The target is an ABM domain-containing protein from Burkholderiales.

Target sequence: MNITRINTFVAKDGMEKSLREFLVSIVPLVEQSQGCASCQLLQNQHKPNEFILIEAWDSVSAHKASLKNIPPEKFSVVAPMLANPPTGSYYAAQI

Starting nanobody, numbered sequentially along the chain: QVQLQESGGGLVQAGGSLRLSCAASGNISSLYIMGWYRQAPGKEREFVAAITGDGYIFYADSVKGRFTISRDNAKNTVYLQMNSLKPEDTAVYYCASDFGTYWGQGTQVTVSS

Predicted structure:
Amino acid sequence: MNITRINTFVAKDGMEKSLREFLVSIVPLVEQSQGCASCQLLQNQHKPNEFILIEAWDSVSAHKASLKNIPPEKFSVVAPMLANPPTGSYYAAQI
Amino acid sequence: QVQLQESGGGLVQAGGSLRLSCAASGNISSLYIMGWYRQAPGKEREFVAAITGDGYIFYADSVKGRFTISRDNAKNTVYLQMNSLKPEDTAVYYCASDFGTYWGQGTQVTVSS
């Protein structure tokens, strides 16, 4: 059954635009991963430093395997923009 | 599949120290970031500290200056040195990696006054 991964990213003050631009560049990499059906980037309207990626995957295993496909240098670039480490969880549809 | 195993928890008096370890095993070729979260009874899980593979470090404000995170890449192990412990540091401490994708079972830290 399909699974949704929701990842949360929180920018340091003043880094919101830079983080957004970085995340925009990540979306195609996620979408092209085997087993990814979709990836959507959202910004919290009341907390503009907070972004989420909502990702649809064929399975948890497909998402875990995709982590190998992100070049390590991309994470080195984004880490200084973040107030905290990114976090995420898996969600199963209830309807 | 990645497994994370915490150790080093226990009971300590306020002002004391503990060192937590988290060893990663399994298919670990892409552990971008490892770190620690904690959950006290009746509270939400909160971030404590994290370290990237290239050595960039995050700390929660509540632990800066008291806690030190470090990583031994040869052992795929992350350490949390906790000094000047306070009763409010009492929690279950969880190791996590790669954006909350992998979690350990947790280790209890209890700080008595």

The structures and binding effects reported here, however plausible, are computed predictions, not measurements.

## Trial 1

The binder receives Ser29Phe + Phe58Trp + Thr101Asp. Ser29 has no stable partner, Phe58 covers the target's Ala79, Leu82, Asn84 and Pro85, and Thr101 hydrogen-bonds to target Arg5 while touching Lys64 and Leu67.

In this variant, predicted recognition of the target improves, making it the best design so far. Phe29 reaches target Lys68, Trp58 adds a hydrogen bond to the Leu82 backbone, and Asp101 forms a salt bridge with Arg5. The indole NH and negative charge plausibly suit these partners, although no replacement is tested alone.

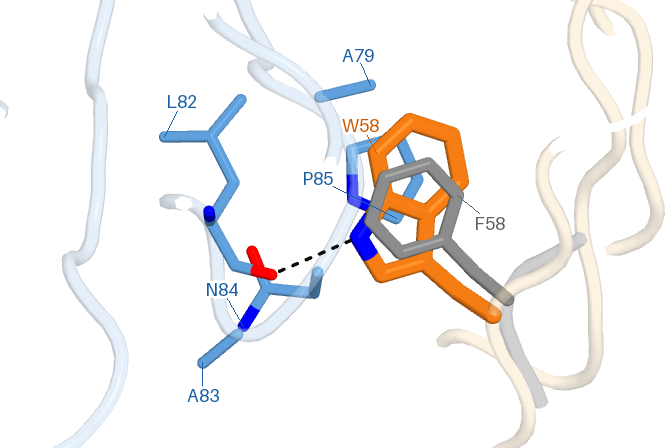
Phe58Trp beside target Ala79, Leu82, Asn84 and Pro85, with the old side chain gray, the new one orange and target residues blue. In every panel, a dashed line is a polar contact in that particular model; the description keeps to bonds found in a majority of the models.

## Trial 2

The replacements are Tyr56Trp + Trp58Tyr + Phe99Tyr. Tyr56 hydrogen-bonds to target Lys12 and lies against Ala79 and Pro80, while Trp58 bonds to the Leu82 backbone. Phe99 contacts target Asn7, Phe9, Phe75, Pro86 and Thr87, pairing backbones with Gly88.

Following these changes, the binder is expected to bind far less tightly. No reliable complex emerges, so the cause is unclear, but even aromatic exchanges can evidently be costly.

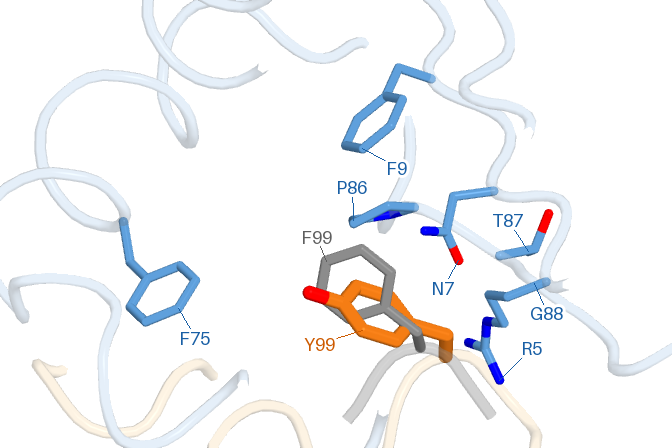
Phe99Tyr with target Asn7, Phe9, Phe75 and Pro86.

## Trial 3

Ile33Leu + Asp101Asn alters the binder's contact with target Pro86 and its salt bridge to Arg5, respectively.

Versus the best design so far, this variant is probably the weaker binder. Leu33 meets target Phe75 and Pro85, while Asn101 hydrogen-bonds to Arg5 and touches Lys64 and Tyr90. Binder Phe99 loses Asn7 and Thr87. Trading a charge pair for a neutral bond may explain the decline.

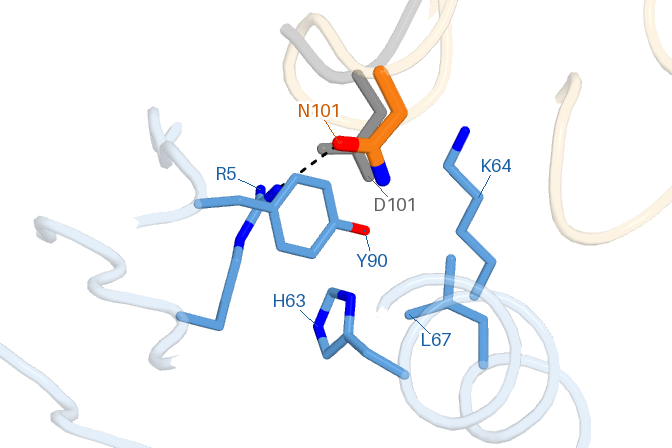
Asp101Asn with target Arg5, Lys64 and Tyr90.

## Trial 4

In Phe29Leu + Tyr56Phe + Tyr102Glu, the outgoing residues respectively touch target Lys68; Lys12, Ala79 and Pro80; and Lys64.

Predicted recognition is about equal to that of the best design so far, which is retained. Leu29 has no lasting contact, and Glu102 only grazes target Lys64. Phe56 keeps Ala79 and Pro80 but cannot bond to Lys12, suggesting that the ring matters more than its hydroxyl.

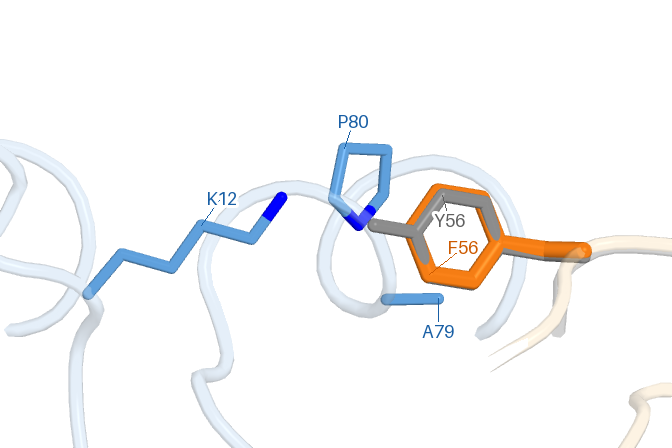
Tyr56Phe with target Lys12, Ala79 and Pro80.

## Trial 5

This trial combines Phe29Gln + Tyr32Val + Ala50Trp. Phe29 rests on target Lys68, Tyr32 touches Phe75 and hydrogen-bonds to Ser76, and Ala50 meets Pro85.

Following these replacements, much looser binding is predicted. Gln29 finds no steady partner, Val32 touches target Leu67 and Phe75, and Trp50 spans Ala79, Pro85 and Pro86. The binder shifts, and its Tyr56 and Trp58 lose their hydrogen bonds, perhaps because tryptophan is too bulky at position 50.

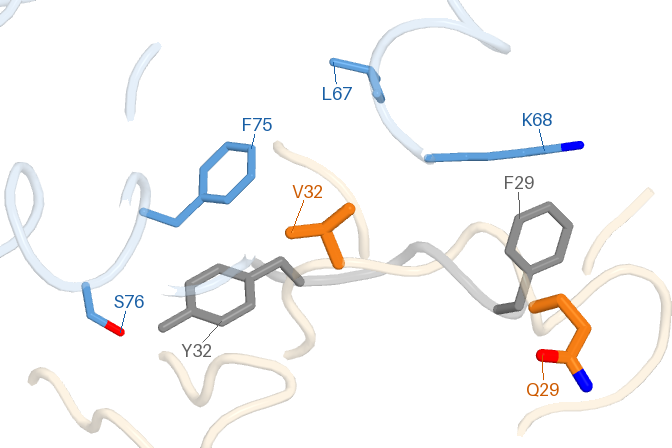
Tyr32Val + Phe29Gln with target Leu67, Lys68, Phe75 and Ser76.

## Trial 6

Tyr32Glu + Trp58Val + Phe99Val replaces the rings facing target Phe75, Leu82 and Phe9, respectively.

Versus the best design so far, this is probably a far weaker binder. It has no dependable placement on the target. The short valines may leave largely nonpolar surfaces uncovered, though the individual effects cannot be separated.

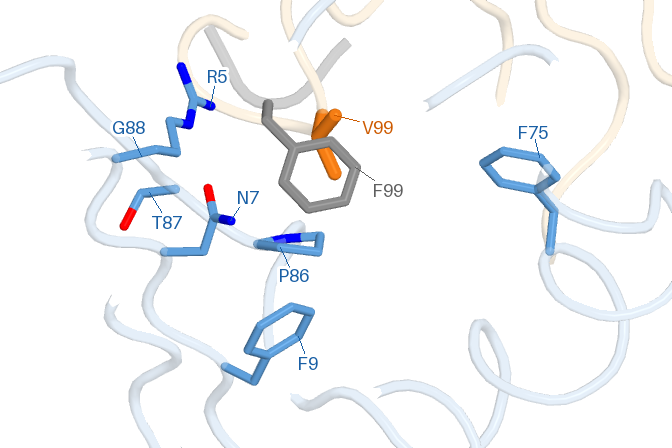
Phe99Val with target Asn7, Phe9, Phe75 and Pro86.

## Trial 7

Asp54Tyr + Tyr56Leu changes the binder residues that hydrogen-bond to target Ser76 and Lys12.

In this variant, computed recognition is much poorer than in the best design so far. Tyr54 touches target Pro72 instead, and Leu56 retains only Ala79. Binder Ala50 also loses Pro85, and Phe99 loses Asn7. Since phenylalanine is tolerated at 56, losing the ring's contact with Pro80 likely matters more than losing Lys12.

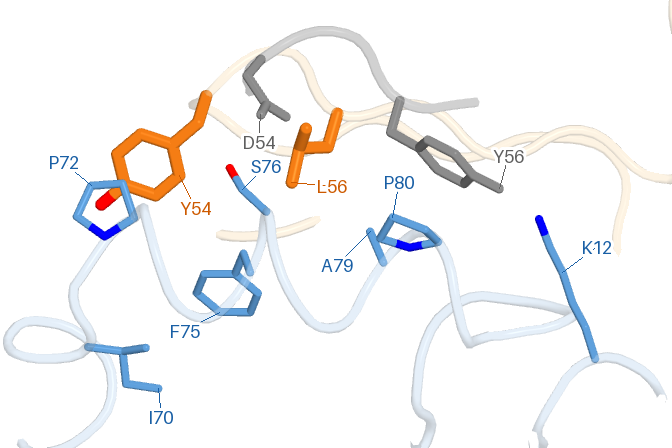
Tyr56Leu + Asp54Tyr with target Lys12, Pro72, Ser76, Ala79 and Pro80.

## Trial 8

The replacements are Asp54Ser + Asp98Gly + Gly100Pro. Asp54 hydrogen-bonds to target Ser76, Asp98 brushes Arg5, and Gly100 has no regular partner.

Following these changes, tighter binding is expected, and the variant becomes the best design so far. Ser54 preserves the bond, Gly98 makes no stable contact, Pro100 skims target Gly88, and Phe29 gains Leu67. These small differences do not clearly explain the gain; proline may favorably stiffen the binder's CDR3 loop.

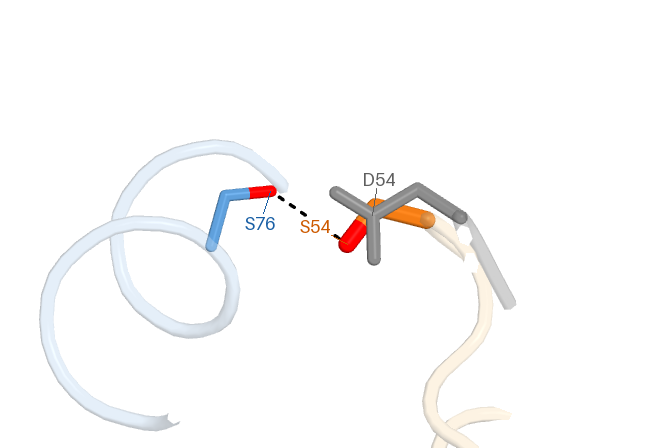
Asp54Ser with target Ser76.

## Trial 9

In Tyr32Val + Trp58Gly, the outgoing tyrosine touches target Pro72 and Phe75, and the tryptophan covers Ala79, Leu82, Asn84 and Pro85.

Versus the best design so far, the variant is probably much the weaker binder. Its position on the target is unresolved. Glycine offers neither indole's broad surface nor its side-chain hydrogen bond, a likely cost, although Val32 may contribute.

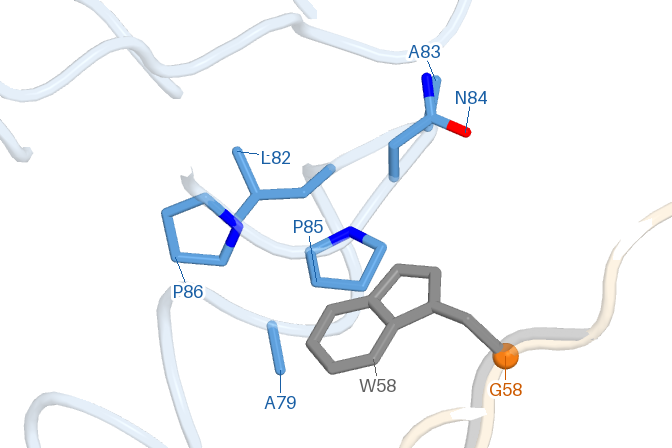
Trp58Gly with target Ala79, Leu82, Asn84 and Pro85, the variant overlaid on the earlier design's pose.

## Trial 10

Tyr32Lys + Ala50Met alters the binder's contacts with target Pro72 and Phe75, and with Pro85.

Predicted recognition is far poorer than in the best design so far. Lys32 engages nothing consistently, and Met50 merely keeps target Pro85. Lost contact with Phe75, crowding at position 50, or both could be responsible.

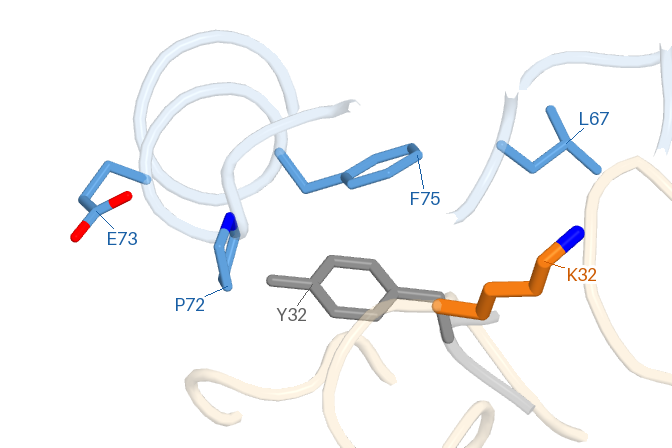
Tyr32Lys with target Leu67, Pro72, Glu73 and Phe75.

## Trial 11

Tyr32Leu + Asp101Gly replaces the ring against target Pro72 and Phe75 and the carboxylate paired with Arg5.

Following these replacements, the binder is expected to bind far less tightly. No convincing arrangement is found. Glycine cannot form the salt bridge, which fits the decline with Asn101, but leucine's share is unknown.

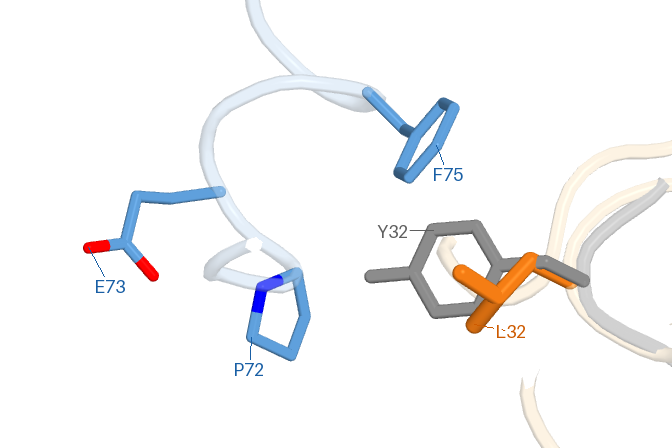
Tyr32Leu with target Pro72, Glu73 and Phe75, the variant overlaid on the earlier design's pose.

## Trial 12

The binder receives Tyr32Arg + Phe99Tyr + Asp101Val. Tyr32 meets target Pro72 and Phe75, Phe99 contacts Asn7, Phe9, Pro86, Thr87 and Gly88, and Asp101 pairs with Arg5.

Versus the best design so far, this is probably a far weaker binder. The complex cannot be modelled with confidence. Valine forfeits the charge pair, and a hydroxyl at 99 may be hard to accommodate, but neither effect is isolated.

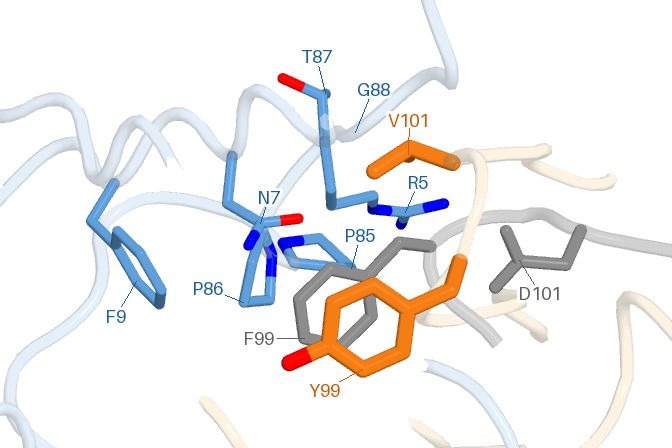
Phe99Tyr + Asp101Val with target Arg5, Asn7, Phe9 and Pro86.

## Trial 13

Tyr32Glu + Ser54His + Phe99Met changes residues facing target Pro72 and Phe75, Ser76, and the site around Phe9, respectively.

Computed recognition roughly equals that of the best design so far, which stays. Glu32 retains target Phe75, and His54 touches Ser76 without a hydrogen bond. Met99 loses Phe9 but keeps Asn7, Pro86, Thr87 and the Gly88 backbone bond. Flexible, nonpolar methionine apparently can stand in for the ring. Glu32 alone is also unlikely to explain trial 6.

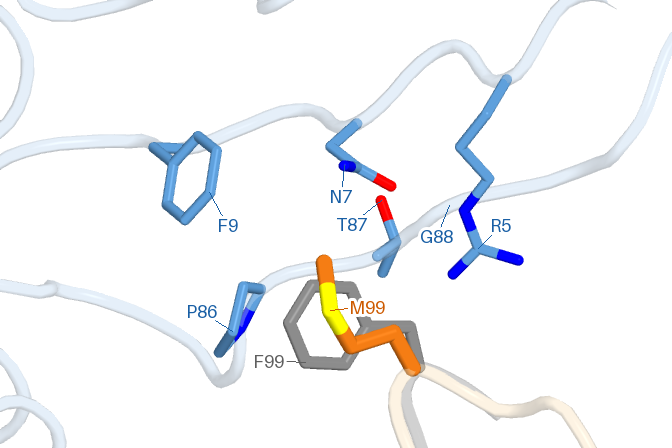
Phe99Met with target Asn7, Phe9, Pro86, Thr87 and Gly88.

## Trial 14

In Tyr56Ile + Phe99Leu, the outgoing tyrosine meets target Lys12, Ala79 and Pro80, and the phenylalanine occupies the site around Asn7 and Phe9.

Following these changes, much looser binding is predicted. Ile56 keeps only target Ala79. Leu99 touches Pro86 and bonds through its backbone to Arg5 and Gly88, but misses Asn7, Phe9 and Thr87. Binder Ser54 also loses its bond to Ser76. Both branched side chains seem to lack the necessary reach.

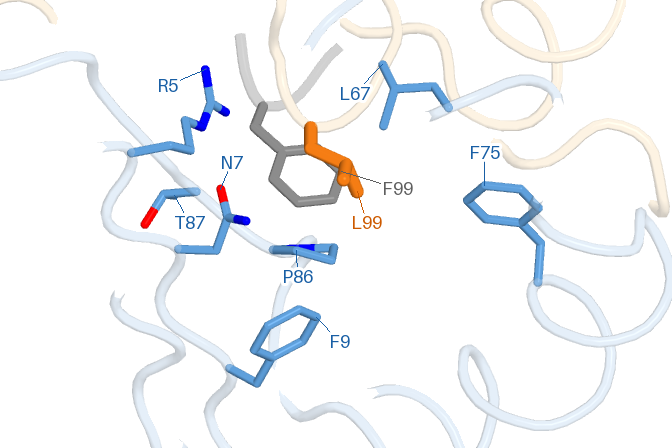
Phe99Leu with target Arg5, Asn7, Phe9, Pro86 and Thr87.

## Trial 15

Tyr32Ile + Ile33Leu alters neighboring binder residues, the first touching target Pro72 and Phe75 and the second Pro86.

Versus the best design so far, this variant is probably the stronger binder, and it takes over. Ile32 keeps target Phe75, while Leu33 reaches both Phe75 and Pro86. Joint hydrophobic coverage of Phe75 may explain the gain. Leu33's presence here also points toward Asn101 as the liability in trial 3.

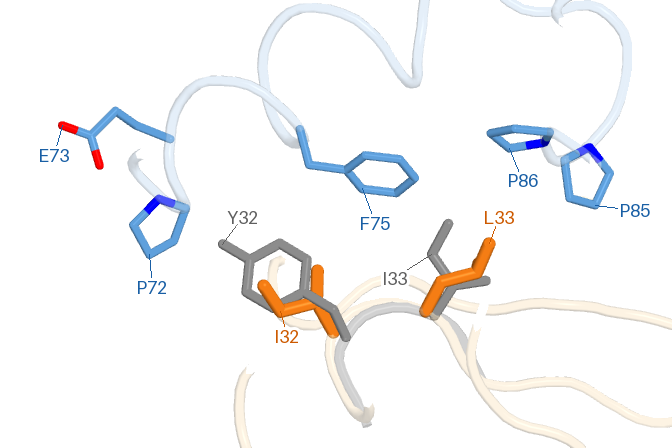
Ile33Leu + Tyr32Ile with target Pro72, Phe75, Pro85 and Pro86.

## Trial 16

In Phe29Ser + Phe99His, the first ring lies against target Leu67 and Lys68, and the second contacts Asn7, Phe9, Phe75, Pro86, Thr87 and Gly88.

Predicted recognition is far poorer than in the best design so far. Ser29 has no stable partner, and His99 touches only target Leu67, losing the Gly88 backbone bond. Binder Pro100 gains Lys64 as Tyr102 loses it. Because trial 4 tolerates lost contact at 29, the more polar histidine is the likelier cause.

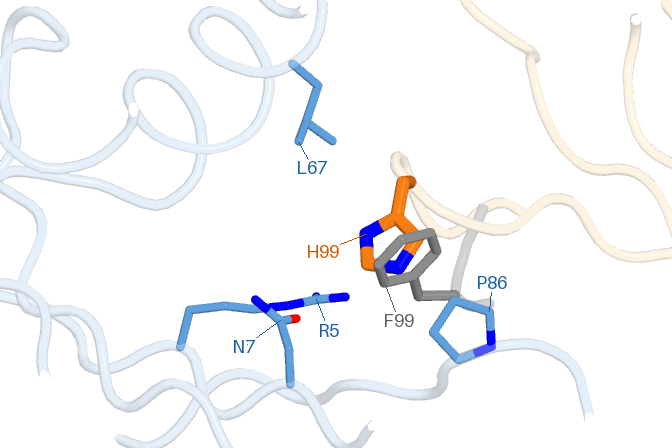
Phe99His with target Arg5, Asn7, Leu67 and Pro86, the old binder overlaid on the new pose.

## Final design

The overall best is the trial 15 variant, carrying Ser29Phe + Tyr32Ile + Ile33Leu + Asp54Ser + Phe58Trp + Asp98Gly + Gly100Pro + Thr101Asp. It has a confidently modelled interface and is predicted to bind far better than the starting nanobody.

Final sequence: QVQLQESGGGLVQAGGSLRLSCAASGNIFSLILMGWYRQAPGKEREFVAAITGSGYIWYADSVKGRFTISRDNAKNTVYLQMNSLKPEDTAVYYCASGFPDYWGQGTQVTVSS

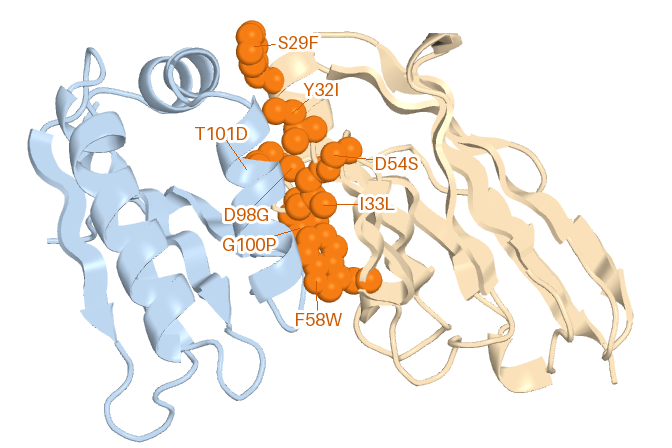
The whole final complex, with the target pale blue, the binder pale orange and side chains differing from the start as orange spheres.

## What the predictions favor

The predictions favor nonpolar coverage supported by a few polar anchors. Binder position 99 suits phenylalanine, or possibly methionine, reaching target Asn7 and Pro86 while pairing backbones with Gly88. Position 58 suits tryptophan, covering target Pro85 and bonding to the Leu82 backbone. Position 56 suits tyrosine or phenylalanine over target Ala79 and Pro80, and 101 suits aspartate opposite Arg5. Binder Ile32 and Leu33 together suit target Phe75. Positions 29 and 102 appear more forgiving, as does 54 toward serine or histidine.

The predictions disfavor enlarging binder Ala50, removing the charge at 101, shrinking 58, placing tryptophan or branched aliphatic residues at 56, and placing tyrosine, histidine, valine or leucine at 99. Lysine and arginine at 32 also appear only in poorly faring variants. Because every trial combines replacements, these preferences remain inferences.